A glutamate jutted from a helix in the target site, a charge amid leucines and alanines, with an exposed strand and a tryptophan-bearing loop nearby. The target was the spermatogenesis-associated protein 20-like TRX domain-containing protein from Campylobacterota, and the binder was a 121-residue nanobody.

Target sequence: MGTYLYDFDEEIVKQKSVKFEGFEKALQRAKKEDKIIMIEAMSRTCHFCRKMEREVMIDTEVIRAIERDFIPVSIDISTHALPLGLKAELTPSFIFIDKYGNVLGNIPGAWGKQDFLALLKEAKEAAKSKKAKK

Starting nanobody: QVQLVESGGRLVQTGGSLRLSCAASGDTSNIYIMGWFRQAPGKEREFVAAIGLFLFLDYYADSVAGRFTISRDNAKNTVALQMNSLKPEDTAIYYCAARRGPSRDAPYDYWGQGTQVTVSS

Here is the predicted structure of the unmutated complex.
């Protein structure tokens, strides 16, 4: 199996050999573009991670929602540590971090399309609350 | 299944304060949002406040914003509603509710039996 491109900053995220954007670069881009970092904590042997990618992450509406407001980062936690001392107890997990480095949430589990779109919406609301000094 | 138990409802005077509590028990692993609704006599049940259990986010109805505060105690798996500057219009049965998915706009899956709050003139 080839390496997947999980970085949605490149306009099209399809099944191809990929390079990952590191967290430090993602944080710089989040500040520059006023976006939220979305970390997918995954592993190469995670069946639910692959099911979600195959069924949700390739969906045009999901891709557009991610590209609009997020910097996606995929981290294989079987081989790499999460940034900021973060932990994920299961895969996949979705961790949202604002452009200032504040953790907005750490959400375990694989999601269907409608719930994932809702999760993205709620992460945006969480980021707005931080800007309003919550 | 999930069981929600409210406590703290009572009679208070206008301008007073009251704290409601909701304890969740059972299979709570998939509860992502908890919140409060209320129903006054002759009215439909209405949203009051909600809090995300995995996202750091809280929400309020316009009618209570600035007066009510929702909070959680992760160690006790409880959610609280601090109600300040109470008005007679806040008189209602208050219900705790919980939802399995991340959307606060979707129907809630579990409901408590309610606790009566009465605000006198």

Every interface here was a computer model, and every effect on binding was predicted from it rather than measured. Numbering runs sequentially along each chain, without an antibody scheme.

At the start, the binder's CDR2 loop lay along the target strand from Leu104 to Pro108. CDR3 covered the target's Trp111 and the helix carrying that glutamate, Glu122. Each round made one or two swaps in the template, the best design so far.

The first round tried Ser103Trp in CDR3, where the serine had only grazed the target's Ala118. Against the target, the variant was predicted to perform worse than the template. It had no reliable bound arrangement, perhaps because an indole was too bulky so near the helix.

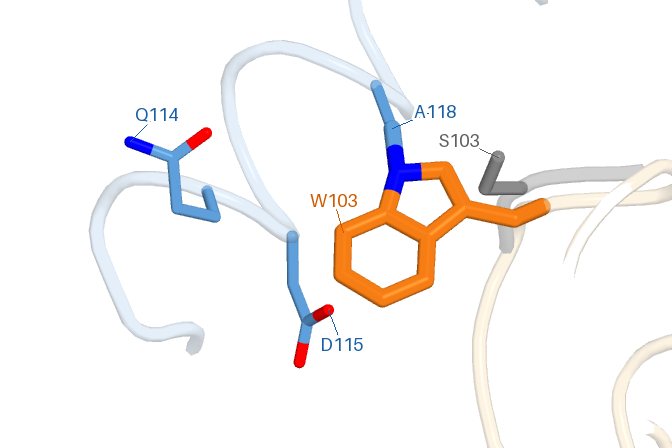
Ser103Trp beside Gln114, Asp115 and Ala118, with the old side chain gray, the new one orange and target residues blue. Here and below, any dashes link polar atoms that lie close in one sampled model; the discussion ignores those that don't recur across predictions.

Gly52Ala/Phe54Asn changed CDR2. Gly52 had no lasting target contact, while Phe54 made a backbone hydrogen bond with the target's Asn106 and rested on Ile107 and Pro108. The variant's predicted grip tightened greatly, and it became the template.

Asn54 kept the backbone bond and the Ile107 contact, and Ala52 still had no steady partner. Elsewhere, binder Leu55 reached the target's Leu104, and binder Tyr32 left Ile107, Pro108 and Trp111 to lie against Glu122 and hydrogen-bond to it. The loops may have settled into a better fit, though neither swap could be credited alone.

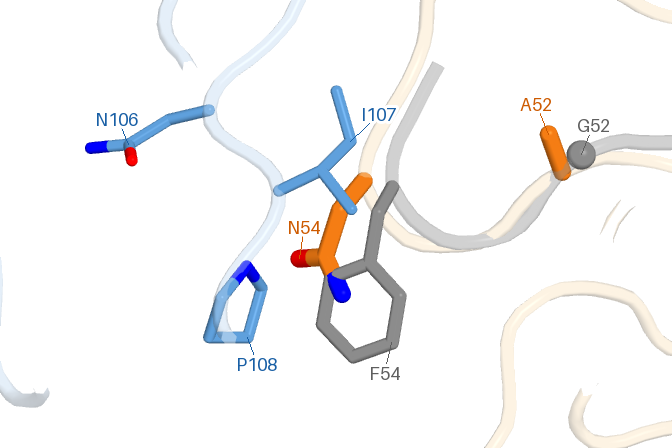
Gly52Ala/Phe54Asn with target residues Asn106, Ile107 and Pro108.

Tyr59Leu replaced a CDR2 tyrosine that had originally hydrogen-bonded to the target's Glu122 but now only brushed it. The prediction was a far poorer binder than the template. No dependable placement emerged. So light a contact did not explain the loss, although the ring may have supported the binder's own loops.

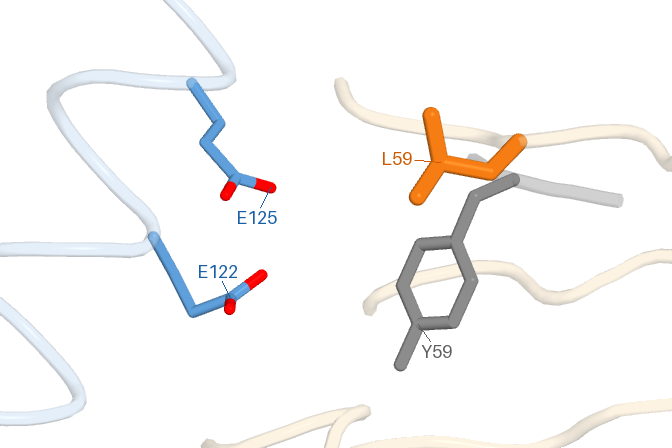
Tyr59Leu with target residues Glu122 and Glu125.

The next round looked at Pro102Asn. This CDR3 proline nestled among the target's Trp111, Asp115, Ala118 and Leu119. The predicted call was sharply reduced binding, and the model could not seat the variant with confidence. A polar, more flexible residue probably suited this largely nonpolar hollow less well than a compact ring did.

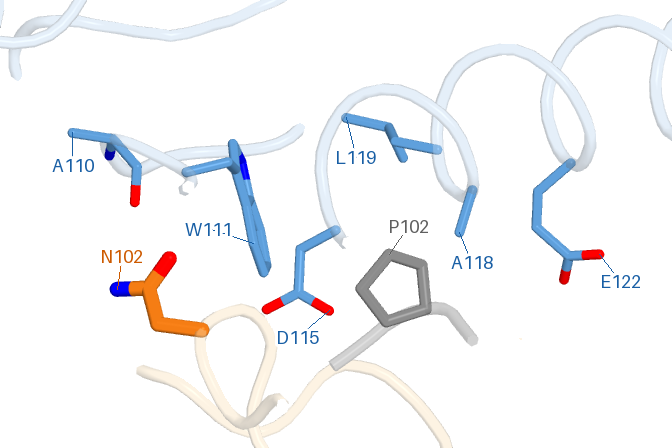
Pro102Asn laid onto the template's pose, near target residues Trp111, Asp115, Ala118 and Leu119.

Phe56Pro/Pro102Ala changed the same proline along with binder Phe56, which leaned on the target's Leu104 and Lys130 and shared a backbone hydrogen bond with Leu104. In this variant, the modelled interaction was greatly weakened, with no convincing complex. Proline lacks the backbone NH used in strand pairing, and alanine would fill less of the hollow, so either swap could have been responsible.

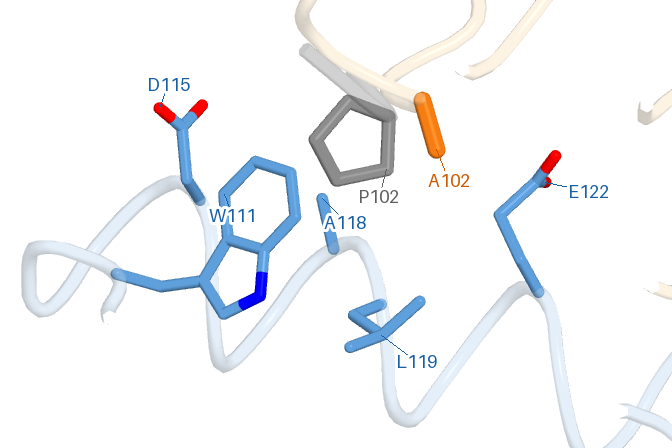
Pro102Ala laid onto the template's pose, near target residues Trp111, Ala118 and Leu119.

The next change was Asn54Asp/Phe56Ser, at the binder residues whose backbones paired with the target's Asn106 and Leu104. The predicted hold was far looser, and the binder's position became uncertain. Serine gave up the aromatic surface, while aspartate would put a charge beside the target's nonpolar Ile107. Either might have unsettled the pairing.

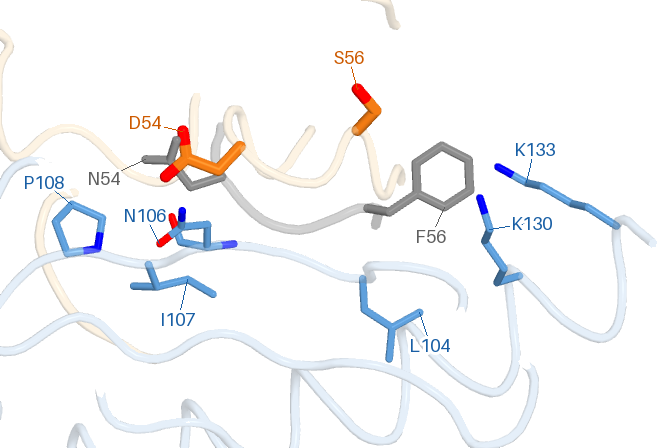
Asn54Asp/Phe56Ser laid onto the template's pose, near target residues Leu104, Asn106, Ile107 and Lys130.

Tyr32Phe/Asp105Ser altered CDR1 and CDR3. Tyr32 touched and hydrogen-bonded to the target's Glu122. Asp105, salt-bridged to the target's Lys121 at the start, no longer had a steady partner. The variant was predicted to perform better than the template and replaced it.

Phe32 lost the hydrogen bond but stayed against Glu122 and added the target's Leu119. Ser105 made no lasting contact, and binder Phe56 picked up the target's Lys133. A ring without a hydroxyl plausibly suited the leucine, but removing a negative charge near an acidic helix may also have helped.

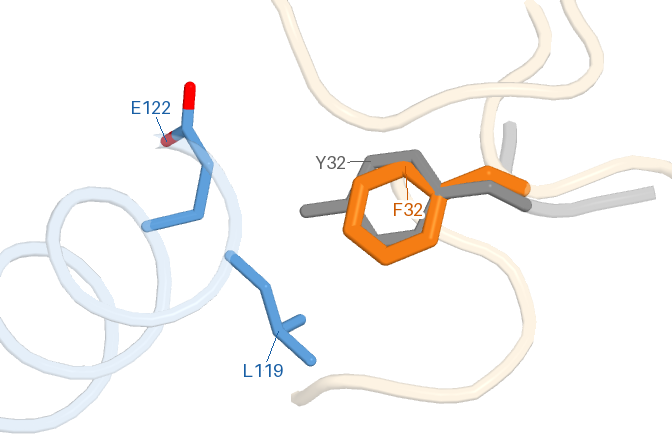
Tyr32Phe with target residues Leu119 and Glu122.

Gly101Leu/Arg104Lys fell within CDR3. Gly101 skimmed the target's Trp111, and Arg104 lay against Glu122 in a salt bridge. The computed grip loosened greatly, leaving no trustworthy pose. Leucine may have crowded the loop, or lysine may have failed to reproduce the reach and hydrogen bonding of arginine despite its matching charge.

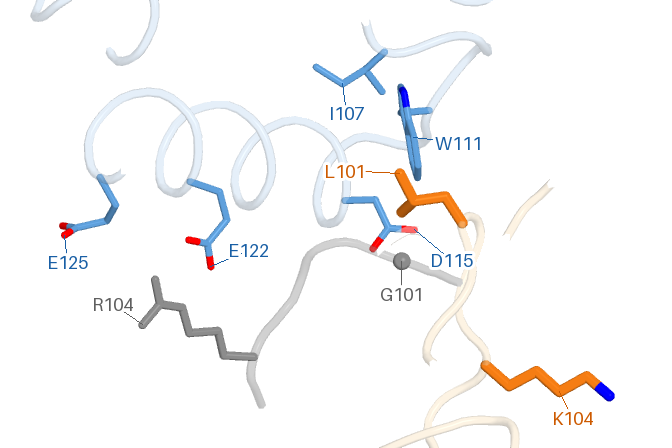
Gly101Leu/Arg104Lys laid onto the template's pose, near target residues Trp111, Asp115 and Glu122.

Arg100Leu replaced a CDR3 arginine that made only glancing contact with the target's Trp111. By prediction, this was a much poorer binder than the template. Leucine touched Trp111 just as faintly, so the contacts offered no explanation. The arginine may have helped shape the loop.

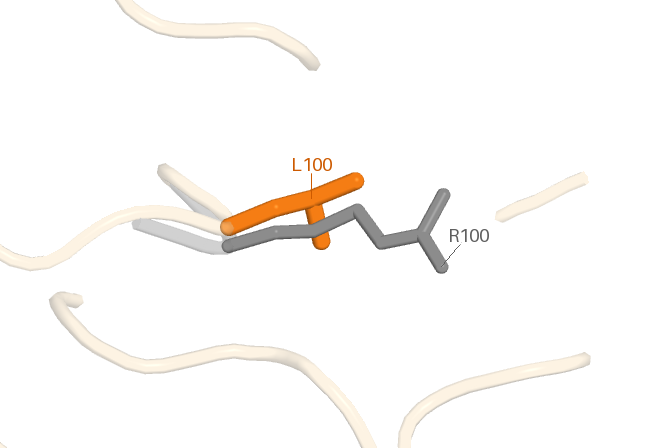
Arg100Leu, with no target residue close enough to be drawn.

Another round examined Gly101Ser, at the binder glycine that skimmed the target's Trp111. The predicted call was enhanced binding, and the swap entered the template. Ser101 formed a hydrogen bond to the target's Asp115. A short hydroxyl side chain probably reached that carboxylate without taking up much room.

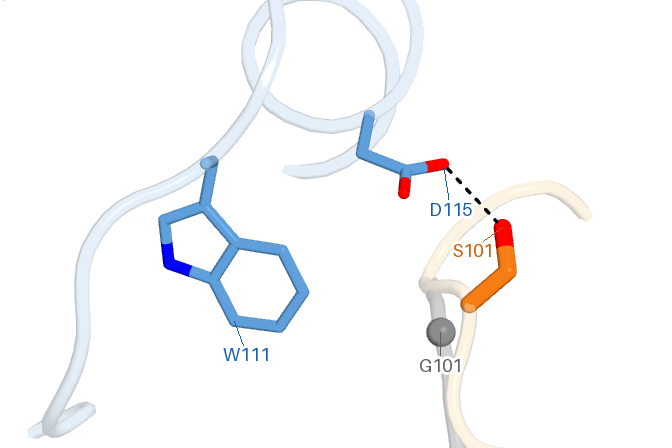
Gly101Ser with target residues Trp111 and Asp115.

Leu55Ser changed a CDR2 leucine wedged between the target's strand, at Leu104 and Ile107, and its helix, at Glu122, Ala123 and Ala126. The modelled interaction was severely weakened. The binder shifted, leaving Ser55 just within reach of the target's Lys131. Binder Asn54 and Phe56 lost their backbone bonds, and Asn54 came off Ile107, suggesting that the leucine had anchored the strand pairing.

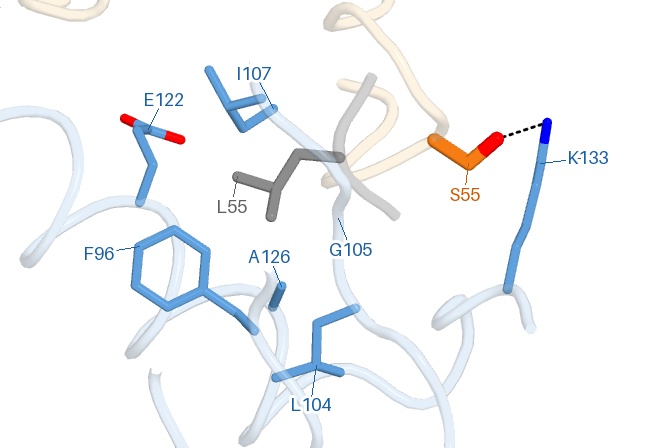
Leu55Ser with target residues Leu104, Ile107, Glu122 and Ala126.

Leu55Phe put a larger side chain into that same groove between strand and helix. The binder's predicted hold became far looser. The ring gained the target's Phe96, Gly105 and Leu119 and lost Ala126. Touching more residues thus did not mean fitting better, and the rigid ring may have strained a space suited to leucine.

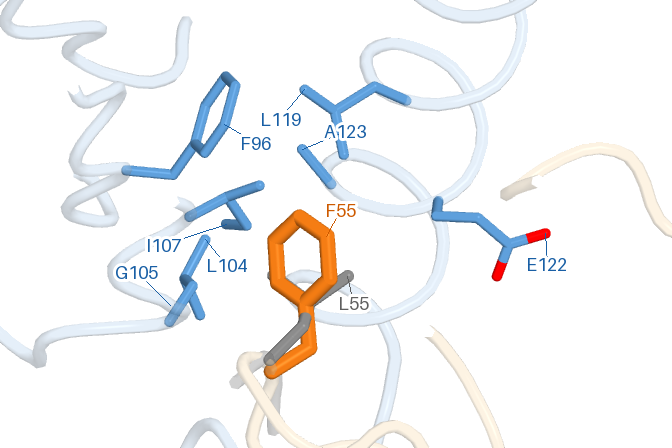
Leu55Phe with target residues Phe96, Leu104, Gly105, Ile107 and Leu119.

Ser101Tyr/Arg104Asn replaced the binder's hydrogen-bond partner for the target's Asp115 and its salt-bridge partner for Glu122. The variant was predicted to perform far worse than the template and could not be placed reliably. Asparagine cannot make a salt bridge, and tyrosine was perhaps too long for serine's role, but their effects could not be separated.

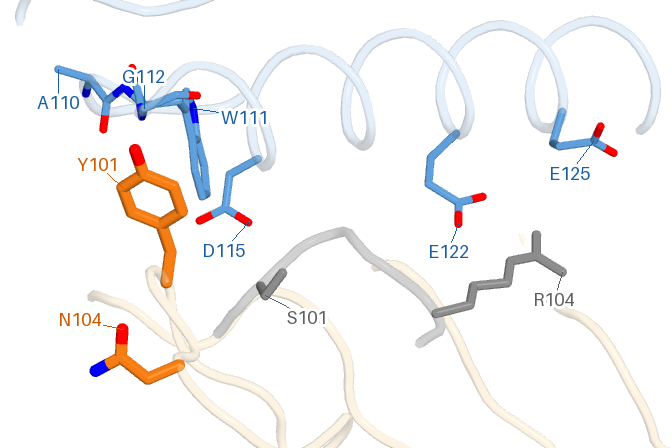
Ser101Tyr/Arg104Asn laid onto the template's pose, near target residues Trp111, Asp115 and Glu122.

Pro102Leu returned to the binder proline held among the target's Trp111, Asp115, Ala118 and Leu119. The predicted grip loosened markedly. Leucine kept only Trp111 and Leu119. Binder Phe32 moved from Leu119 and Glu122 to Trp111, and binder Leu55 lost the target's Leu104. Being nonpolar was apparently not enough here, and proline's shape or stiff backbone probably mattered too.

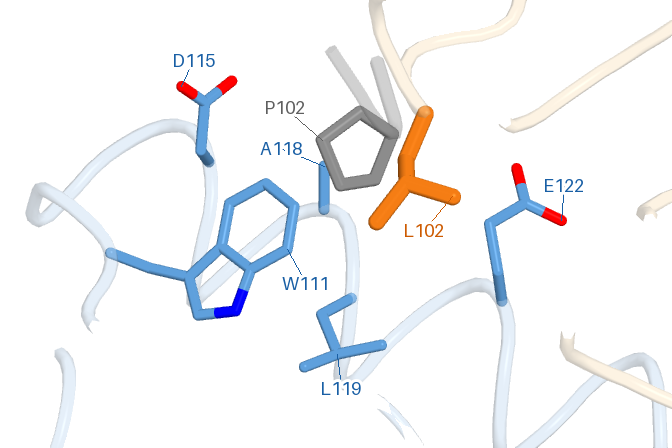
Pro102Leu with target residues Trp111, Asp115, Ala118 and Leu119.

Phe56Asp replaced the CDR2 residue that rested on the target's Leu104 and Lys130 and paired with the Leu104 backbone. The result was expected to be a far poorer binder than the template, and no credible bound pose was found. Any attraction to the lysine seemingly could not make up for losing the ring's nonpolar contact.

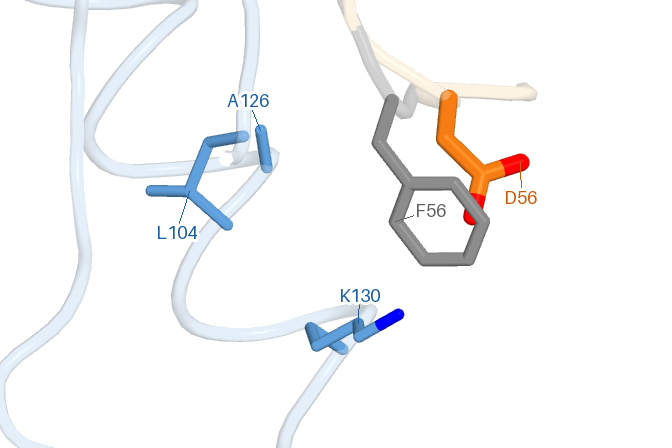
Phe56Asp laid onto the template's pose, near target residues Leu104, Ala126 and Lys130.

The best design overall carried Tyr32Phe/Gly52Ala/Phe54Asn/Gly101Ser/Asp105Ser. It was predicted to bind far better than the starting nanobody, through a confidently modelled interface.

Final nanobody: QVQLVESGGRLVQTGGSLRLSCAASGDTSNIFIMGWFRQAPGKEREFVAAIALNLFLDYYADSVAGRFTISRDNAKNTVALQMNSLKPEDTAIYYCAARRSPSRSAPYDYWGQGTQVTVSS

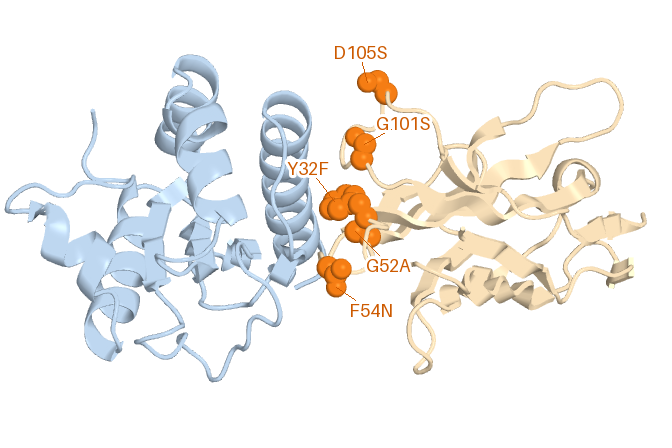
The whole final complex, with the target pale blue, the binder pale orange and side chains that differ from the start as orange spheres.

For this target, the predictions favored a CDR2 whose backbone paired with the exposed strand at binder positions 54 and 56. Asparagine served at 54, with leucine in the groove at 55, phenylalanine at 56, and Leu57, never varied, lying on the helix. In CDR3 they favored serine at 101 for the target's Asp115 and proline at 102 beside Trp111. Binder Phe32 against Leu119 and Arg104 against Glu122 completed the interface, though both positions were tested only in paired swaps.

The predictions disfavored a small polar or an aromatic residue at binder position 55, an acid at 56, a bulky ring at 103 and the replacements tried for Pro102. They also argued against leucine in place of Tyr59 or Arg100, even though those residues hardly met the target.